The target is a Chloroflexota protein annotated as an antibiotic biosynthesis monooxygenase. The site lies toward the end of its chain, where helix, loop and strand present a mixture of nonpolar and charged side chains.

Target sequence: MPAYGCYVKFTTQPGQRDALVEHLLSAAAFIEKAAGCELYIINTSPTEPESVWVTEVWRSQEEHDASLTIEGAQAAIKQVLPLLAGSPEKIDVLPVGGKGLSLA

Starting nanobody: QVQLVESGGSLVQPGGSLRLSCAASGRIFNLLAIGWFRQAPGKEREFVAAIESSDGRTNYADSAKGRFTLSRDNTKNTVYLQMNSLKPDDTAVYYCAALFSWGSRPNVKLPLYWGQGTQVTVSS

In silico complex, binder last:
């Protein structure tokens, strides 16, 4: 199965950017235990103070999808919803290689 | 918490039409996709259709295509499912759901919240 990547953009309610970052960093600690996650980076924007980006690479899209159903994942998603100003935007990509990834 | 209230379920004859409504509360209507699932007796709950909050894009199961139409009224926080050319096989409890979706990813919706369901019966 091909490797899967995505860029997810969150836009928060005013003043909620750092709270969202805290929740995402906590989720990243659990994601480190998820099968197939190769990269999970939380980014803030230098120009948009309510924007948070997540950069993800997974060994497969199937493993990414499975991570959304692990115990606690839906509860974690529900805790993030009040911080958001709108639905997250997502761009799917197919990683083909590069520095920092070990795609077997 | 999101509150989803379905209405419009009824007994109709084959070939008839019915419109279901799902009123959602709060700003969650604007954060989540709203969709419909159905469950016939003895069967698993199955996806019917969903409409995205971000751009209004719709997605339909094969069984619904060409017969069912979603629309969204943002002033009433309500999603409508117009069902035409109804068949006995459409008999089910129809559930409204609020779904966390990833925009460009059409194959999985994560139902986070469910309504109580409304019965649709297609029979003479």
């Amino acid at each position: 199965m091909p490797a899967y990547g995505c860029y997810v953009k969150f836009t928060t309610q005013p003043g909620q950017r750092d709270a969202l970052v805290e929740h995402l960093l906590s989720a990243a600690a659990f994601i480190e235990k998820a099968a197939g996650c190769e990269l999970y980076i939380i980014n803030t924007s230098p120009t948009e103070p309510e924007s948070v980006w997540v950069t993800e690479v997974w060994r497969s899209q199937e493993e990414h999808d499975a991570s959304l159903t692990i115990e606690g994942a839906q509860a974690a998603i529900k805790q993030v919803l009040p911080l958001l100003a709108g639905s997250p935007e997502k761009i799917d990509v197919l990683p083909v290689g590069g520095k920092g990834l070990s795609l077997a | 918490q999101v509150q989803l209230v379905e209405s419009g379920g009824s007994l109709v004859q084959p070939g008839g039409s019915l419109r279901l409504s799902c009123a959602a509360s709060g700003r969650i209507f604007n954060l989540l996709a709203i969709g419909w699932f159905r469950q016939a007796p003895g069967k698993e709950r199955e996806f019917v259709a969903a409409i995205e909050s971000s751009d209004g894009r719709t997605n339909y199961a094969d069984s619904a295509k060409g017969r069912f139409t979603l629309s969204r009224d943002n002033t009433k926080n309500t999603v409508y499912l117009q069902m035409n050319s109804l068949k006995p096989d459409d008999t089910a409890v129809y559930y409204c759901a609020a779904l966390f979706s990833w925009g460009s990813r059409p194959n999985v919706k994560l139902p986070l919240y469910w309504g109580q369901g409304t019965q649709v019966t297609v029979s003479s």

Residues are numbered sequentially along each chain, without an antibody numbering scheme. All structures and effects on binding here are computed, reflecting a prediction model's judgment of the interface rather than any measurement. Mutations are always in the binder, and each trial is compared with the parent sequence, the best design up to that point.

## Trial 1: S104K and Y113N

What happens when CDR3 takes S104K and Y113N? Predicted binding is much weaker. In the parent, binder Y113 rests against target K78, and S104 grazes target K90. Asparagine gives up the aromatic ring, and the new lysine may repel K90, but the variant cannot be placed reliably, so both explanations are tentative.

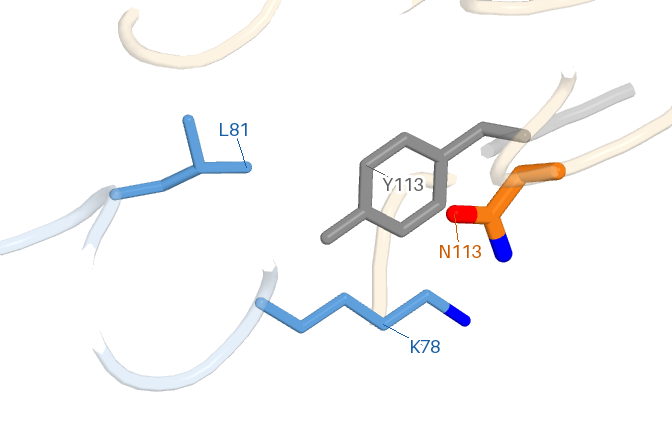
Y113N near target K78 and L81, with the old side chain gray, the new one orange and target residues blue. Here and below, any dashes link polar atoms that lie close in one sampled model; a bond that most other predictions lack is treated as absent in the text.

## Trial 2: I28V and R105H

Do I28V in CDR1 and R105H in CDR3 make a difference? Predicted binding is about the same, and the parent stays. Neither residue at binder 28 holds a lasting contact. H105 meets target Q61, where arginine only brushed target K90 and D92. That may offset the contacts lost by binder F100 with target L81 and binder W102 with target V8.

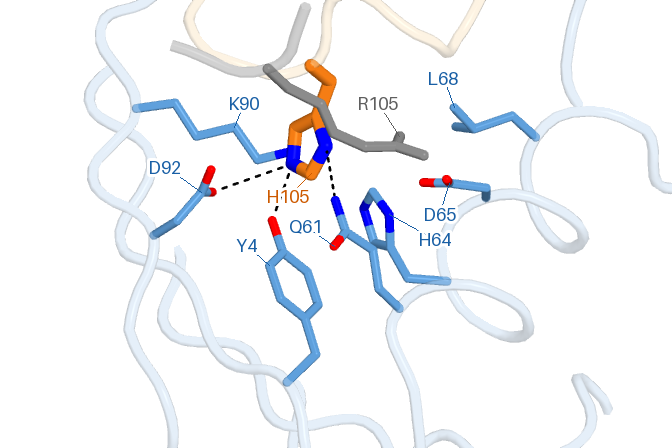
R105H with target Y4, Q61, H64, D65, L68, K90 and D92.

## Trial 3: I28T, S101I and G103R

How does the nanobody fare with I28T, S101I and G103R? Predicted binding is essentially unchanged, so none is kept. Binder T28 now lies against target L81 and P82, but positions 101 and 103 remain unengaged. An added contact need not mean a better design.

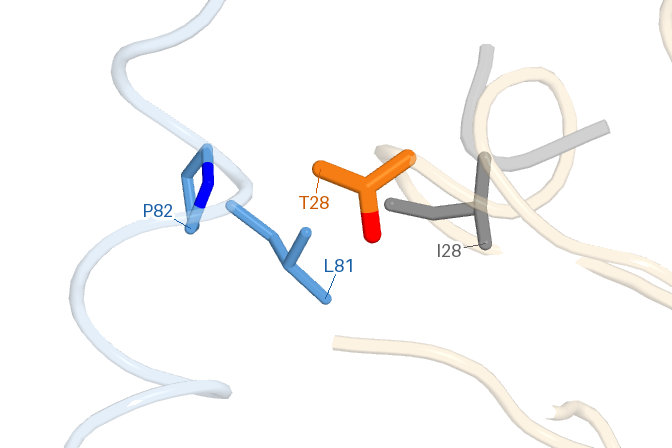
I28T beside target L81 and P82.

## Trial 4: W102I and G103R

What if G103R comes with W102I? The pair is predicted to improve binding and enters the parent sequence. Binder W102 lay against target V8 and K90, contacts that I102 gives up. The pose shifts, and R103 now leans on target K90 and forms a salt bridge with target D92. Since arginine found no partner in trial 3, removing its bulky neighbor may be what lets it reach the strand.

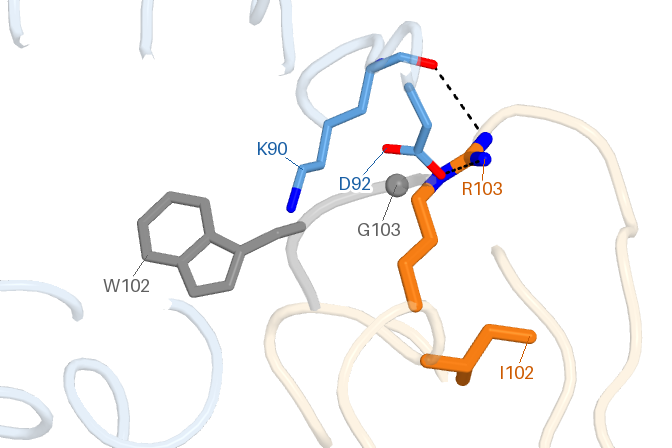
G103R and W102I near target K90 and D92, with the old binder laid onto the new pose.

## Trial 5: R103K and S104G

Can R103K and S104G build on that? Predicted binding is weaker, and the parent stands. Binder K103 trades arginine's salt bridge for contact with target E89 and a backbone hydrogen bond to target P88, while G104 loses serine's contact with target D65. In the shifted pose, binder R105 picks up target D92, but binder K109 and L110 leave target T69. Preserving the charge does not preserve the arrangement.

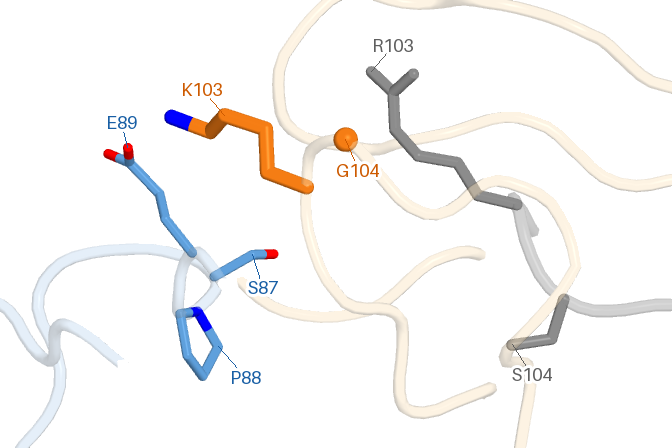
R103K and S104G near target S87, P88 and E89, with the old binder laid onto the new pose.

## Trial 6: I28T and S104G

And if S104G is paired with I28T? Predicted binding is stronger, and both carry forward. Binder T28 meets target L81 and P82, which isoleucine did not, while G104 leaves target D65 and skims K90. As the pose moves, binder F100 gains target L84, and I102 gains K90. Binder R103 now runs along target S87 to K90, pairing backbone to backbone and forming a salt bridge with E89. Glycine's flexibility may help the loop settle there, though neither mutation is tested alone.

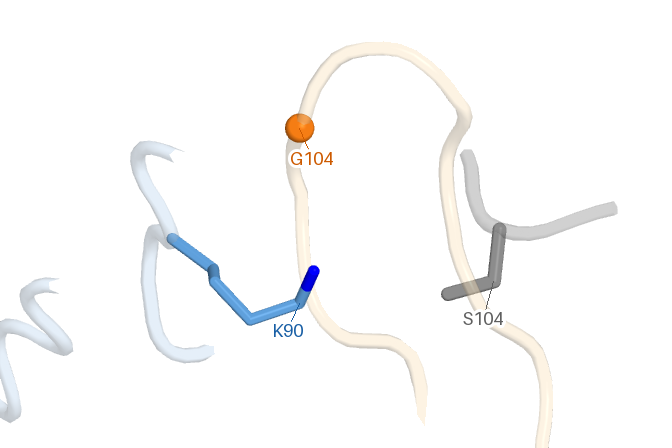
S104G near target K90, with the old binder laid onto the new pose.

## Trial 7: S101E and L112Q

How does CDR3 respond to S101E and L112Q? They are predicted to impair binding severely, and no dependable pose emerges. In the parent, binder S101 makes a backbone hydrogen bond with target S87, and L112 nestles against target Q74, I77 and K78. Polar glutamine is plausibly a poor substitute for leucine on this helix, though the added charge at 101 could also contribute.

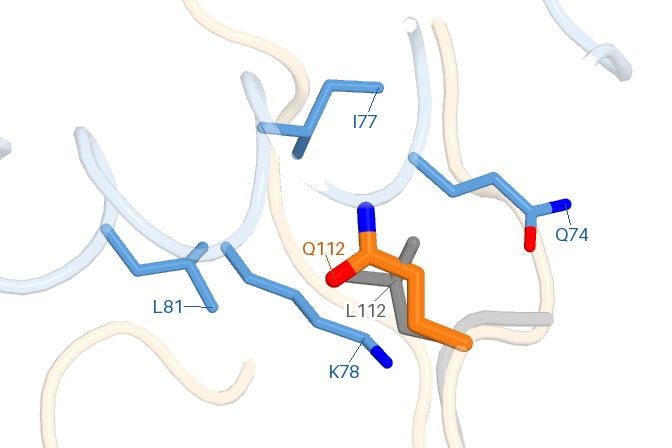
L112Q with target Q74, I77, K78 and L81, the variant laid onto the earlier design's pose.

## Trial 8: T28D and Y113E

What do two acidic residues, T28D and Y113E, bring? Predicted binding is far weaker. Binder E113 does form a salt bridge with target K78, while D28 keeps target L81 but loses P82. An exposed ion pair may be worth less than a ring lying along lysine's hydrocarbon stem, and aspartate is an awkward neighbor for leucine.

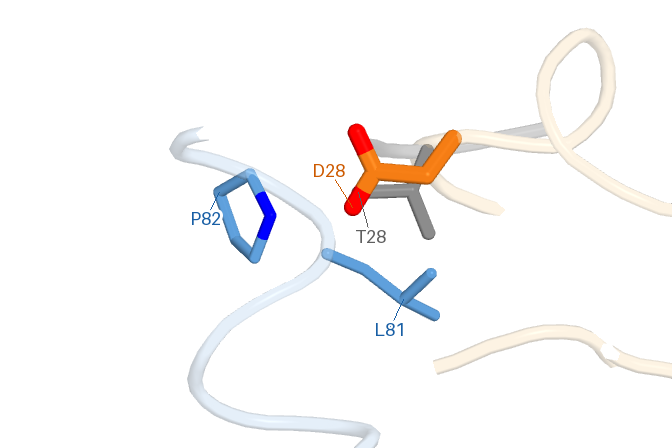
T28D beside target L81 and P82.

## Trial 9: L112Y and Y113L

Can neighbors exchange side chains, as in L112Y and Y113L? The swap is predicted to impair binding greatly. Binder Y112 reaches target L81 and P88 but leaves K78, while L113 touches target I77 and K78. The pose shifts, and binder F100 loses both I77 and L81. The larger ring at 112 seems to intrude on F100's place.

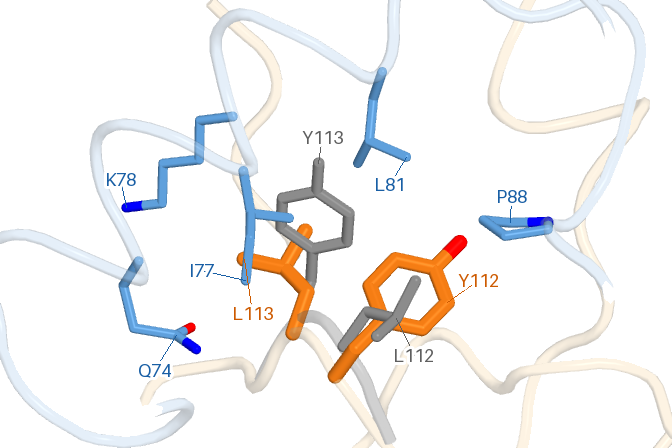
L112Y and Y113L with target Q74, I77, K78, L81 and P88, the old binder laid onto the new pose.

## Trial 10: I102L and R103K

How much do the conservative mutations I102L and R103K matter? Predicted binding is much weaker. Binder L102 keeps isoleucine's contacts with target P88 and K90, but K103 loses the salt bridge to target E89 and the backbone bond to K90. Looser pairing with the strand is a possible cause. Lysine also featured in the setback of trial 5, though again with a second mutation.

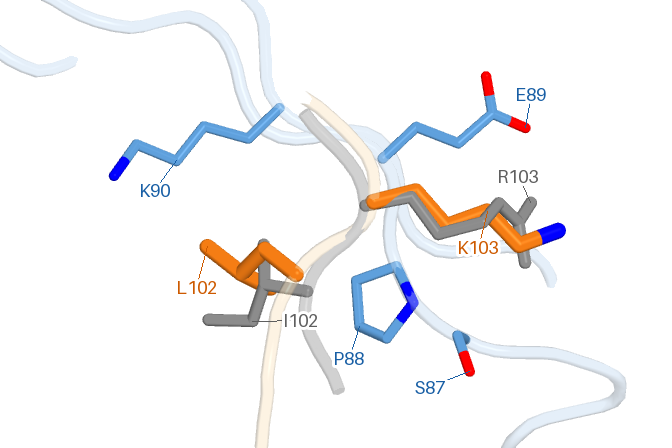
R103K and I102L along target S87, P88, E89 and K90.

## Trial 11: L110S and L112I

What follows from L110S and L112I? A large drop in predicted binding. Binder S110 loses leucine's contact with target L68. I112 retains its neighbors but loses the backbone hydrogen bond to target K78, and binder F100 slips off target L81 and L84 as the pose changes. Serine probably covers too little nonpolar surface, and isoleucine's branching may sit differently against the helix.

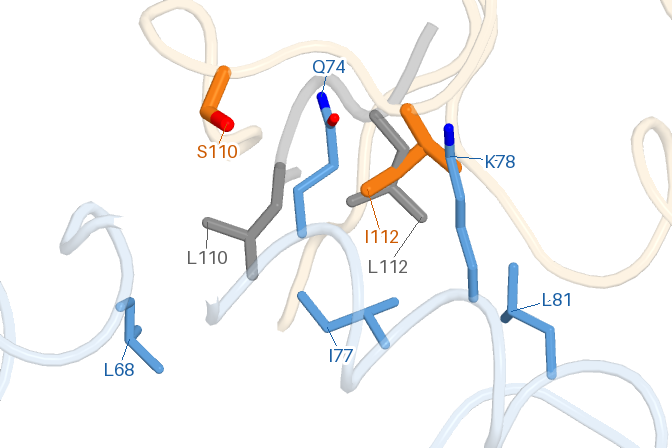
L112I and L110S with target L68, Q74, I77, K78 and L81.

## Trial 12: S101T and Y113A

Where do S101T and Y113A lead? Predicted binding is far weaker. Binder A113 no longer reaches target K78, and T101 lacks serine's backbone bond to target S87. Binder R103 also loses part of its hold on the strand. Every replacement of Y113 so far has accompanied a large loss, which suggests that the ring matters, although none comes alone.

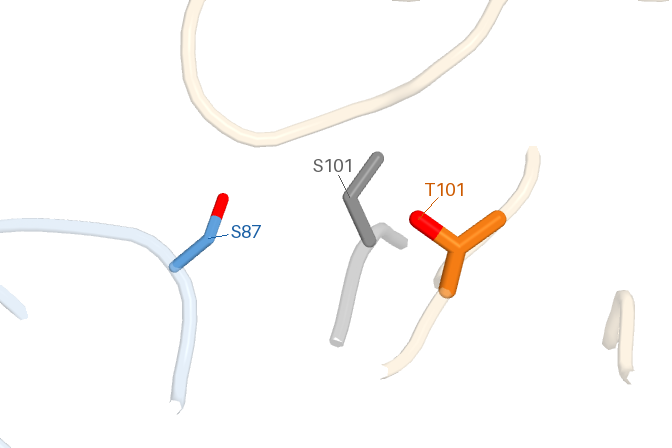
S101T beside target S87.

## Trial 13: T28L and R105P

What is the effect of T28L with R105P? They are predicted to impair binding. Binder L28 does not maintain threonine's contacts with target L81 and P82, and P105 loses a faint contact with target D92. The pose shifts, separating binder I102 from target K90. Proline may constrain CDR3 unfavorably, and greater hydrophobicity at 28 does not ensure contact.

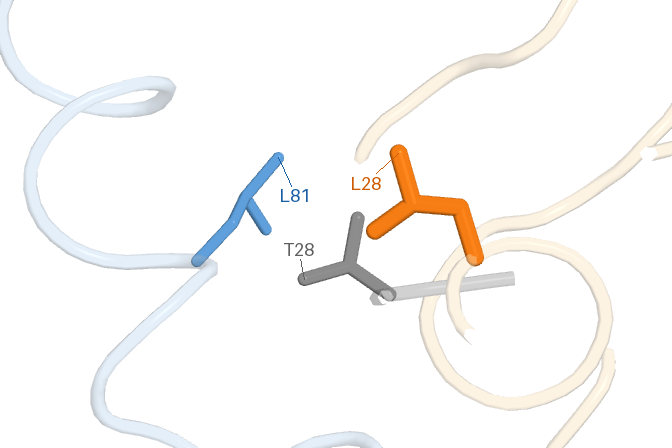
T28L near target L81, with the old binder laid onto the new pose.

## Trial 14: L31H and L32F

How do rings in CDR1, L31H and L32F, perform? Predicted binding is much weaker. Binder H31 keeps target G86 and gains S87, but abandons L81 and L84. F32 touches target L81 just as leucine did. Polar histidine probably suits this nonpolar patch poorly, though phenylalanine's bulk could share the blame.

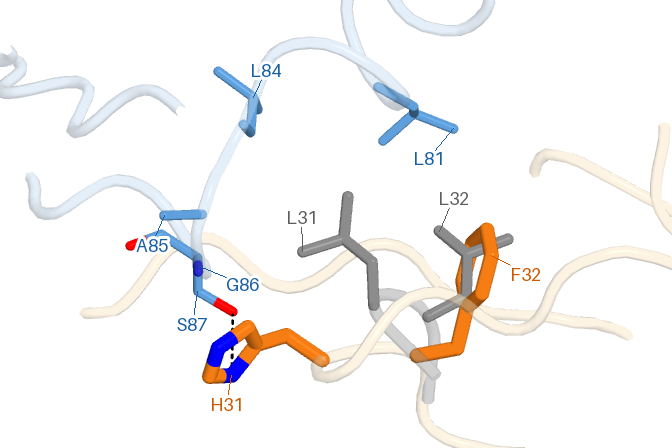
L31H and L32F with target L81, L84, A85, G86 and S87.

## Trial 15: L31W and R103Q

What about L31W together with R103Q? Predicted binding holds roughly level, and the parent is retained. Binder W31 keeps target L81, L84 and G86 and spreads onto A85 and S87. Q103 loses the salt bridge but preserves the backbone bonds to target P88 and K90. This hints that backbone pairing matters more than charge, unless tryptophan is masking a loss.

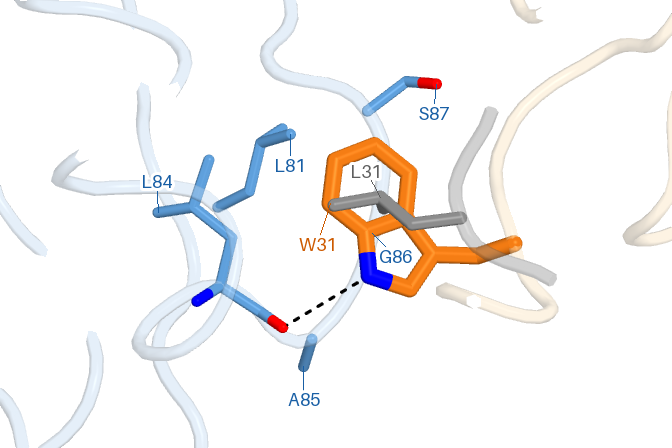
L31W against target L81, L84, A85, G86 and S87.

## Trial 16: S101I, V108I and K109Y

What comes of S101I, V108I and K109Y? Predicted binding is stronger, and all are kept. Binder I108 reaches target L68, whereas valine only grazed target K90. I101 gives up the backbone bond to target S87, so that bond appears dispensable, and neither residue at 109 engages the target. Extra nonpolar cover for L68 is a plausible explanation, but the credit cannot be separated.

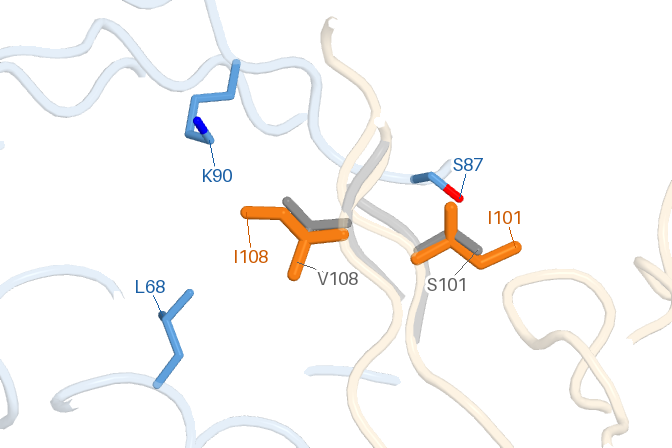
S101I and V108I with target L68, S87 and K90.

## What the target asks of a binder

The best design comes from trial 16 and carries I28T, S101I, W102I, G103R, S104G, V108I and K109Y. Its predicted binding is far stronger than the starting nanobody's, and its interface is modelled with confidence.

Final nanobody: QVQLVESGGSLVQPGGSLRLSCAASGRTFNLLAIGWFRQAPGKEREFVAAIESSDGRTNYADSAKGRFTLSRDNTKNTVYLQMNSLKPDDTAVYYCAALFIIRGRPNIYLPLYWGQGTQVTVSS

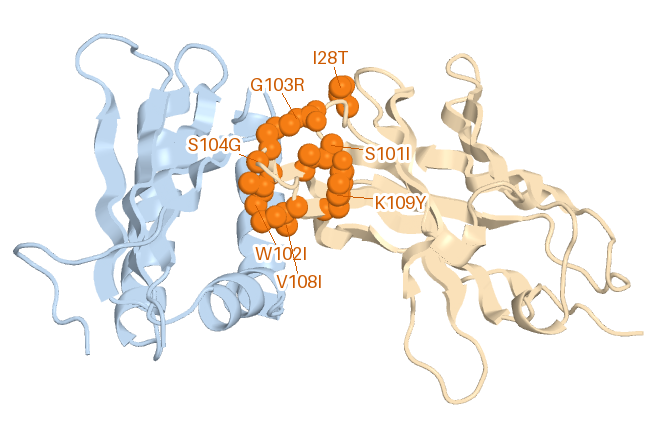
The final complex, target pale blue and binder pale orange, with side chains that differ from the start as orange spheres.

The predictions favor nonpolar cover for the target's helices and adjoining loop. Binder F100 spans target I77, L81, L84 and P88, while binder L31 and L32 converge on L81. Aliphatic side chains at binder 108 and 110 cover target L68. Leucine at binder 112 fits against target Q74, I77 and K78, with tyrosine at 113 also resting on K78.

At the strand, they favor isoleucine at binder 102 against target K90, and a residue at 103 that pairs its backbone with target P88 and K90. Arginine does this, as does glutamine alongside W31. Glycine at 104 and threonine at 28 accompany this arrangement.

The predictions disfavor variants with polar replacements at binder 31, 110 or 112, a reshaped side chain at 112, lysine at 103, or loss of Y113, even in exchange for a salt bridge. Because every trial combines mutations, these preferences remain inferences.